The target is a Bet v I/Major latex protein domain-containing protein from Pentapetalae.

Target sequence: MGVVTYEMEVATAIPPAKMFKAFVLDSDNLIPKILPQAIKSVVILEGDGGAGTIKQVNFGEGSQFKSVKHRIDGIDLEKFAYSYTVVEGDALMNTLEKISNKIELEASPNGGSVCKSSSTYHTIGDIEIKEEHIKAGKEKAMGMFKAVEAHLLANPDAYN

Starting minibinder: DYELFEELLSLLREEIKDRPQFTLKIKFRYGADDDDTTISIYVILNDEDDDDELSITLRYNDGGKLEDIEVDYDDDDDDYEDIIEDVIELIENN

Co-folded model of the target and the binder:
Amino acid sequence: MGVVTYEMEVATAIPPAKMFKAFVLDSDNLIPKILPQAIKSVVILEGDGGAGTIKQVNFGEGSQFKSVKHRIDGIDLEKFAYSYTVVEGDALMNTLEKISNKIELEASPNGGSVCKSSSTYHTIGDIEIKEEHIKAGKEKAMGMFKAVEAHLLANPDAYN
Amino acid sequence: DYELFEELLSLLREEIKDRPQFTLKIKFRYGADDDDTTISIYVILNDEDDDDELSITLRYNDGGKLEDIEVDYDDDDDDYEDIIEDVIELIENN
Repeated sequence: MGVVTYEMEVATAIPPAKMFKAFVLDSDNLIPKILPQAIKSVVILEGDGGAGTIKQVNFGEGSQFKSVKHRIDGIDLEKFAYSYTVVEGDALMNTLEKISNKIELEASPNGGSVCKSSSTYHTIGDIEIKEEHIKAGKEKAMGMFKAVEAHLLANPDAYN
Repeated sequence: DYELFEELLSLLREEIKDRPQFTLKIKFRYGADDDDTTISIYVILNDEDDDDELSITLRYNDGGKLEDIEVDYDDDDDDYEDIIEDVIELIENN
């Protein structure tokens, strides 16, 4: 059984509070509107949106996967931190038990932010992680981040 | 141009699969001060973030081509010297 952690840091000119509101707190509504080919809809199955909430993420037609279920593990509004675990779904490809995720937005000296994220893949048995798996996760996360960034640049009064 | 990264990751996963004291961490950095993209692989002892035994960093230029490879390790620890030798050999043969 293997455990592999992938971290990403992405810089943006968007301030951390604004980016956190759009990319994390309101993402279930925003991303299906601005990037429906990635996310078709998000449905709360259990919980109120806080820790312990189970969500079903239904992917759009641009995805090779149909859906996953996320459990929210934590939200910290003061640190702009969010954690969740992918616990079910075809994106686990019957090769992963779960994927644990953490996101934190840190302020940059010039008013923007750096999005620091960590994904830990908990594999079933001796699973080889190939470049295509890394690329799929990287491209999806980057695409959503860039779409939210572009939306905020085009709509400077949003999420103030 | 990710072929070397994939080969390194595959090698390291095979080398540590029976050594539970080691874990892998992969870090991507985008849009840093110089606009480089880097991918780093860390071999970490006992899951402590600040106690990595071996790191390999691949730096990609603005055009997406691999430009630099940096390997850092501690000479004084014999417990993983075989892993270090295999990593260096893989890099030198590419």

All structures and binding effects here are computed rather than measured, and they may be mistaken.

## Trial 1: Arg29

With glutamine in place of Arg29, the binder is predicted to underperform the running best, for now the starting design. Arg29, on the binder's first strand, forms a salt bridge with the target's Glu9. Glutamine removes that positive charge, which may explain why the variant has no reliable bound structure.

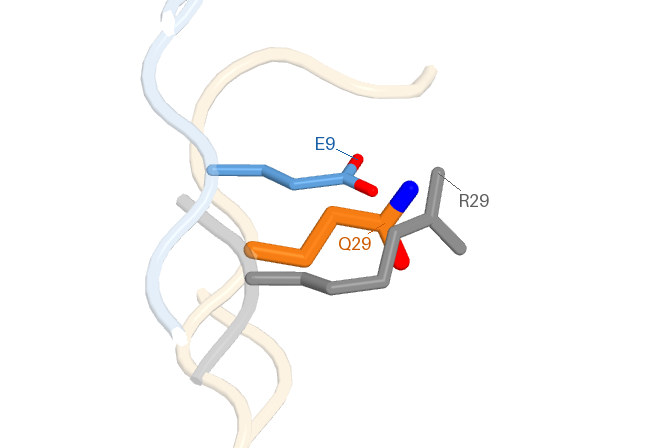
Glutamine in place of Arg29 near Glu9, with the old side chain in gray, the new one in orange and the target in blue. Dashes in these pictures mark polar contacts in a single prediction; the text counts only contacts that most of the models share.

## Trial 2: Leu24

Under glutamine in place of Leu24, predicted affinity moves downward. This strand leucine only grazes the target's Thr5, and the variant cannot be placed with confidence. So slight a contact hardly explains the loss.

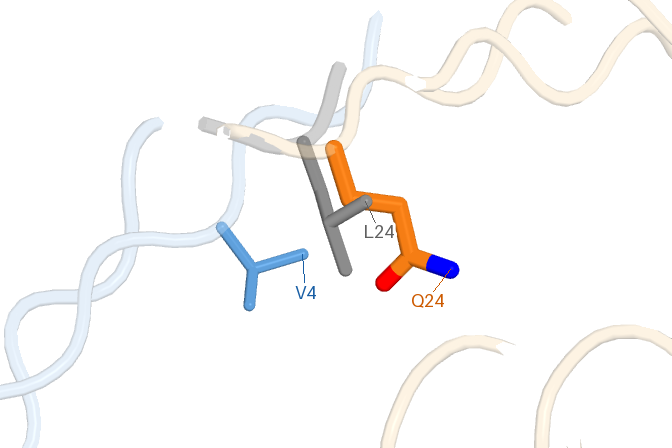
Glutamine in place of Leu24, with the target's Val4.

## Trial 3: Lys17

With arginine in place of Lys17, computed affinity is reduced. Lys17 lies in the binder's first helix and has no stable contact with the target. The mutation keeps the charge yet leaves the binding arrangement uncertain, for no evident reason.

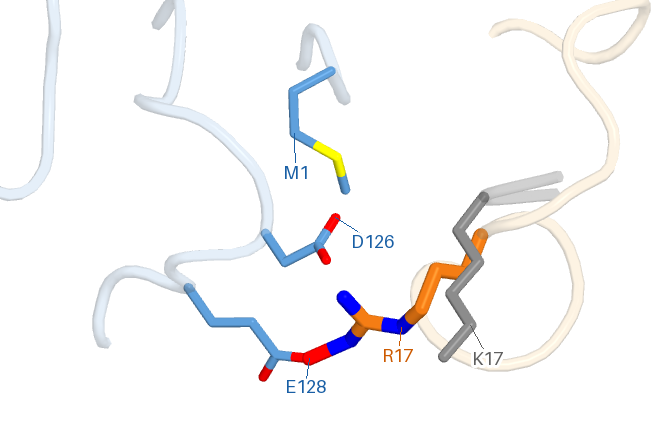
Arginine in place of Lys17, with the target's Met1, Asp126 and Glu128.

## Trial 4: Lys27

Putting arginine in place of Lys27 is roughly neutral for predicted affinity. From the first strand, lysine rests against the target's Glu7 and Glu9 and forms a salt bridge with Glu9. Arginine touches and pairs with Glu7 instead, apparently an even trade. Lys27 stays.

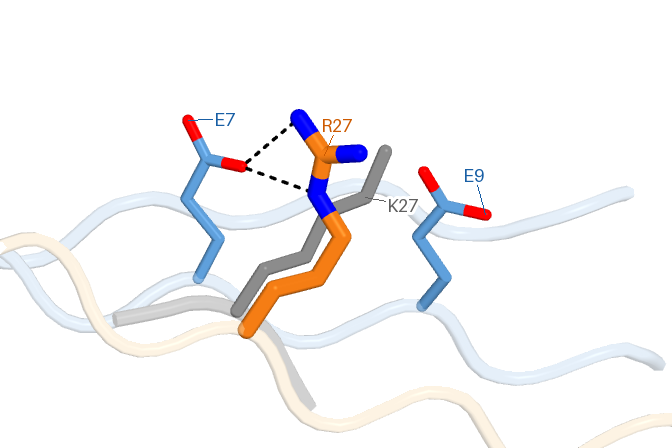
Arginine in place of Lys27, with the target's Glu7 and Glu9.

## Trial 5: Tyr30

What leucine in place of Tyr30 does to modelled binding is weaken it. This strand tyrosine lies against the target's Met8, Val10 and Met142, and its backbone hydrogen-bonds with Glu9. Leucine yields no dependable complex, perhaps because it cannot reproduce the ring's packing in this design.

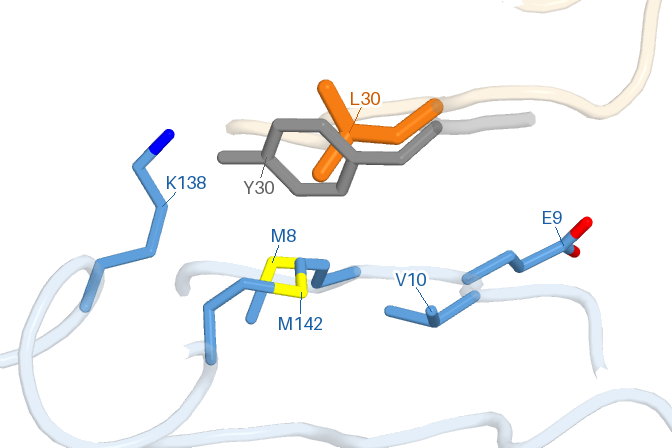
Leucine in place of Tyr30, with the target's Met8, Glu9, Val10 and Met142.

## Trial 6: Leu9

Carrying glutamate in place of Leu9, the binder falls behind the running best in predicted binding. Leu9, in the first helix, just brushes the target's Tyr6, while the variant has no clear placement. A negative charge may be unwelcome so near the target's hydrophobic Ile134 and acidic Glu131.

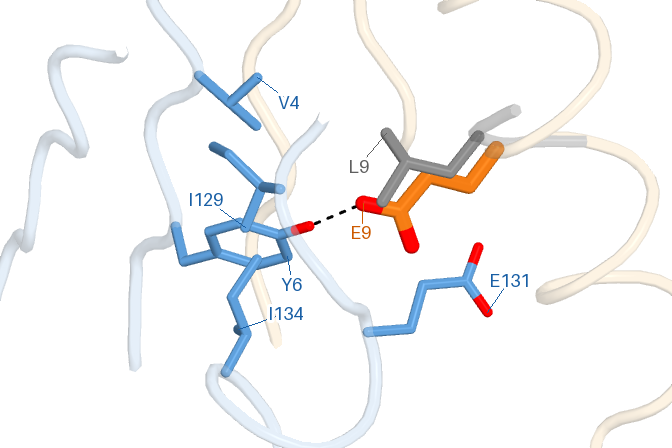
Glutamate in place of Leu9, with the target's Tyr6, Glu131 and Ile134.

## Trial 7: Ile26

Under tryptophan in place of Ile26, expected affinity drops. Ile26 pairs its backbone with the target's Thr5 and Glu7 and leans its side chain on Tyr6. No convincing complex emerges with tryptophan, whose bulky rings may keep the two strands from meeting.

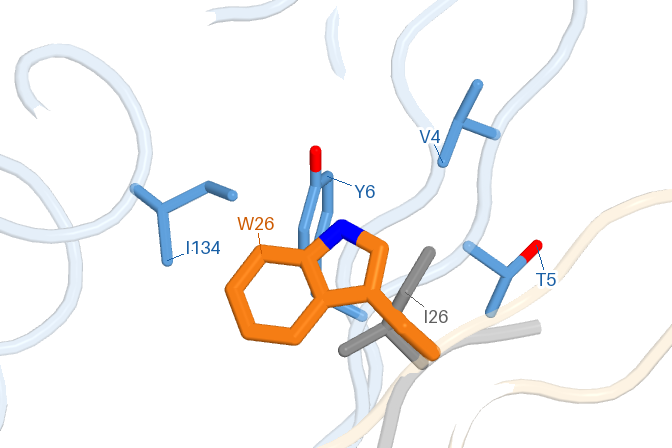
Tryptophan in place of Ile26, laid onto the earlier pose, with the target's Thr5, Tyr6 and Ile134.

## Trial 8: Tyr30

Predicted affinity after putting arginine in place of Tyr30 is lower. A flexible, charged chain replaces the ring that covers the target's Met8, Val10 and Met142, and the binder's placement becomes uncertain. At this stage, the design may depend on that hydrophobic contact.

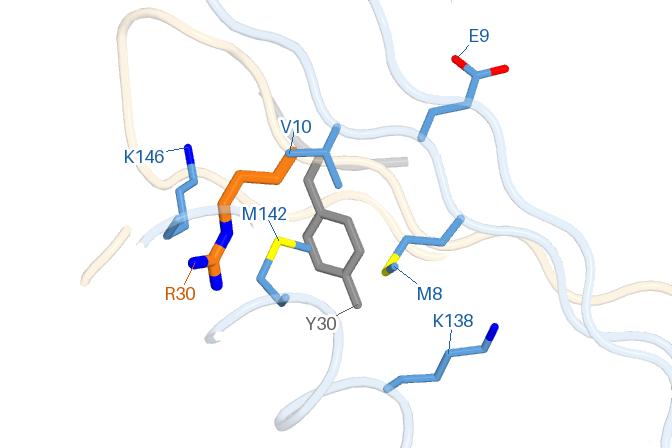
Arginine in place of Tyr30, with the target's Met8, Val10 and Met142.

## Trial 9: Arg13

Leucine in place of Arg13 enhances predicted affinity. Arginine, in the first helix, makes only glancing contact with the target's Glu128 and Ile129. Leucine settles against Ile129, and the binder's Leu9 now reaches the target's Ile134. These hydrophobic contacts probably anchor the helix, and the variant becomes the running best.

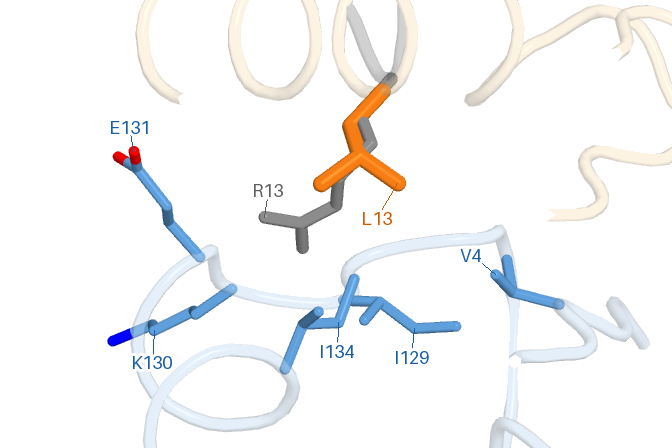
Leucine in place of Arg13, the old binder laid onto the new pose, with the target's Ile129, Glu131 and Ile134.

## Trial 10: Tyr30

What arginine in place of Tyr30 now does to computed binding is strengthen it. The ring's packing on the target's Met8, Val10 and Met142 goes, but backbone hydrogen bonds with Glu9 and Ala11 remain. Elsewhere, the binder's Leu13 meets Glu131, its Leu24 bonds to the backbone of Val3, and its Phe28 reaches Met142, while its Lys27 lets go of Glu9.

Only Leu13 distinguishes this variant from that of trial 8, so a better anchored helix may make the ring dispensable. Arg30 is carried forward.

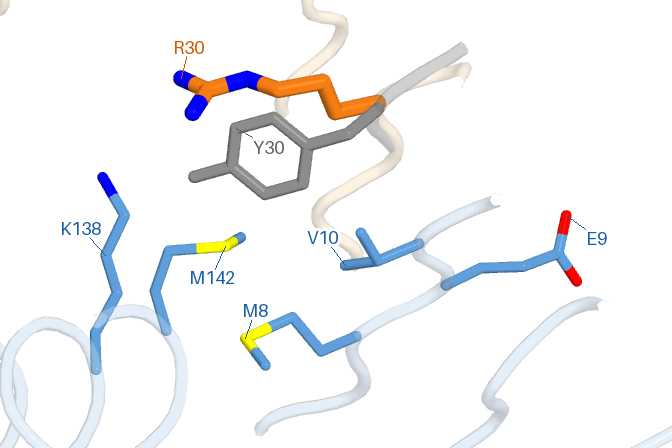
Arginine in place of Tyr30, with the target's Met8, Glu9, Val10 and Met142.

## Trial 11: Phe28

With alanine in place of Phe28, the binder is predicted to fall far short of the running best. This strand phenylalanine contacts the target's Tyr6, Met8, Lys138 and Met142, and pairs its backbone with Glu7 and Glu9. Alanine gives no trustworthy complex. Its methyl group likely covers too little of this patch, and it favors strands less.

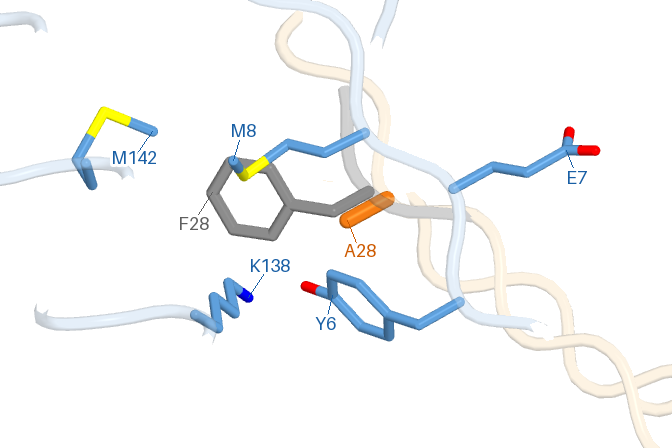
Alanine in place of Phe28, with the target's Tyr6, Met8, Lys138 and Met142.

## Trial 12: Phe28

Under valine in place of Phe28, modelled affinity rises. Valine keeps the packing on the target's Tyr6 and Met8 and the backbone pairing, but does not reach Lys138 or Met142. The binder's Ile26 also loses contact with Ile134, and its Arg29 loses the salt bridge with Glu9.

Lost contacts do not explain a gain. Possibly valine, branched near the backbone, suits the strand while retaining enough bulk where alanine does not. Val28 joins the running best.

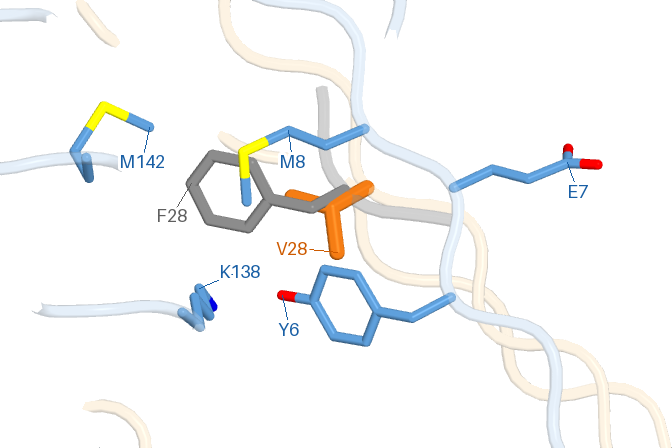
Valine in place of Phe28, with the target's Tyr6, Met8, Lys138 and Met142.

## Trial 13: Glu48

With aspartate in place of Glu48, predicted affinity is essentially unchanged. Both are acidic, and neither makes lasting contact with the target from this binder loop. Glu48 stays.

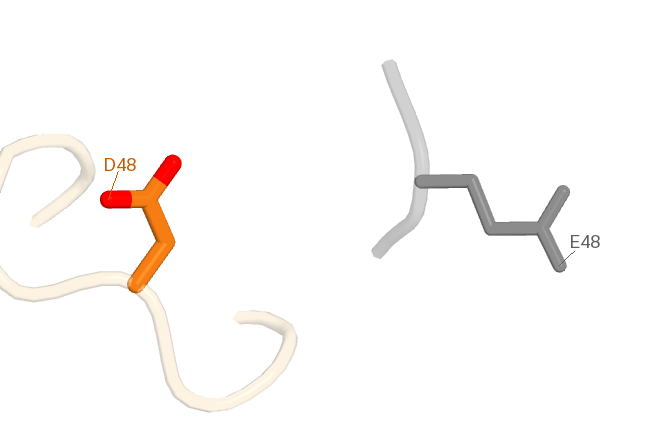
Aspartate in place of Glu48, the old binder laid onto the new pose, with no target residue close enough to draw.

## Trial 14: Thr23

Aspartate in place of Thr23 raises expected affinity. Threonine, early in the first strand, rests against the target's Val3. Aspartate keeps that contact and adds a hydrogen bond to the Val3 backbone. The target's Met1 also gains packing from the binder's Leu13 and Ile16 and a backbone hydrogen bond with its Lys17. Aspartate seems to help secure the target's N-terminus, and it is kept.

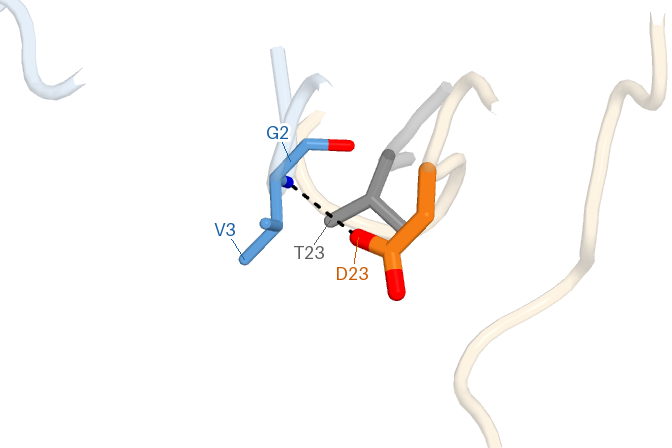
Aspartate in place of Thr23, with the target's Gly2 and Val3.

## Trial 15: Arg30

What tyrosine in place of Arg30 does to predicted binding is weaken it. Arginine by now touches the target's Met142 and pairs its backbone with Glu9 and Ala11. Tyrosine pairs with Glu7 instead, lies against Tyr6, Met8, Gly137 and Lys138, and hydrogen-bonds to the backbones of Ile134 and Lys138.

Meanwhile, the binder's Leu13 leaves Met1, and its Glu6 moves away from Lys135 and the like-charged Glu139. The strand appears to have slipped by two residues, which may cost more than the ring gains. Arg30 remains.

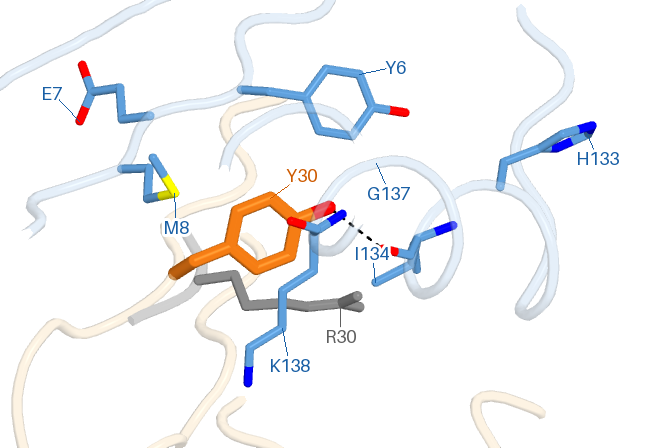
Tyrosine in place of Arg30, the old binder laid onto the new pose, with the target's Tyr6, Glu7, Met8, Ile134 and Lys138.

## Trial 16: Ser10

Carrying alanine in place of Ser10, the binder roughly matches the running best in predicted binding. Either small residue only skims the target's Glu131 from the first helix. The binder's Leu9 loses contact with Ile134, at little apparent cost. Ser10 stays.

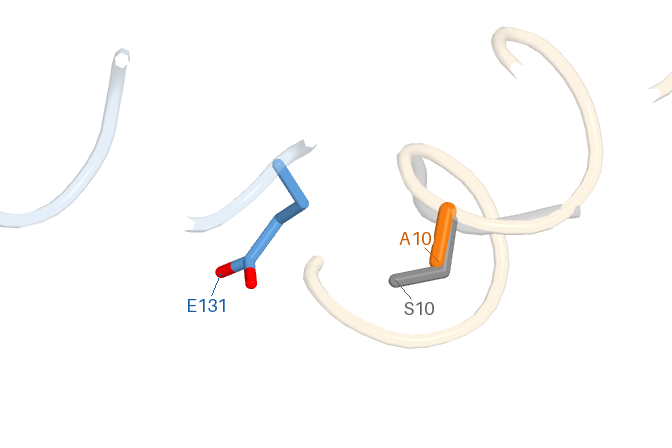
Alanine in place of Ser10, with the target's Glu131.

## The final design

The best design comes from trial 14 and carries Leu13, Asp23, Val28 and Arg30. It is predicted to bind far better than the start, with a confidently modelled interface.

Final sequence: DYELFEELLSLLLEEIKDRPQFDLKIKVRRGADDDDTTISIYVILNDEDDDDELSITLRYNDGGKLEDIEVDYDDDDDDYEDIIEDVIELIENN

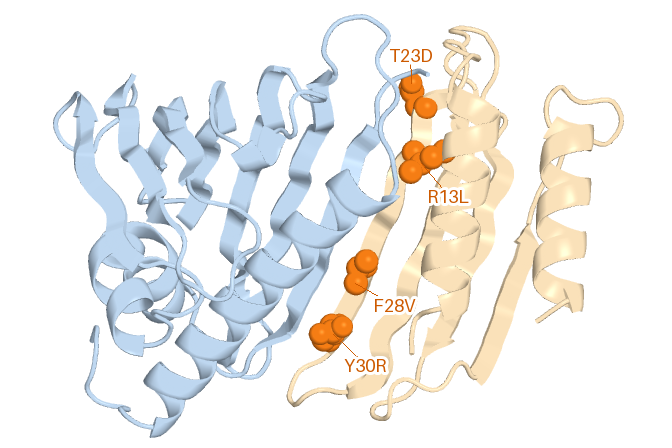
The final complex, target in pale blue and binder in pale orange, with side chains that differ from the start as orange spheres.

## What this target wants

The predictions favor a binder strand that pairs with the target's backbone from Gly2 to Ala11, through binder positions 22, 24, 26, 28 and 30. Medium hydrophobic side chains suit that strand: leucine at 24, isoleucine at 26 and valine at 28, against the target's Val4, Tyr6 and Met8. Aspartate at 23 adds a hydrogen bond to the target's Val3, and the binder's Lys25 pairs with Glu7. Position 30 depends on context, favoring tyrosine at first and arginine once Leu13 is present.

On the binder's helix, the predictions favor leucines at 9 and 13, facing the target's Ile134 and Ile129, and lysine at 17, which ends up in a salt bridge with Glu128. They disfavor alanine at 28 and, at least in the starting design, glutamate at 9, arginine at 17, glutamine at 24 or 29, tryptophan at 26 and leucine at 30.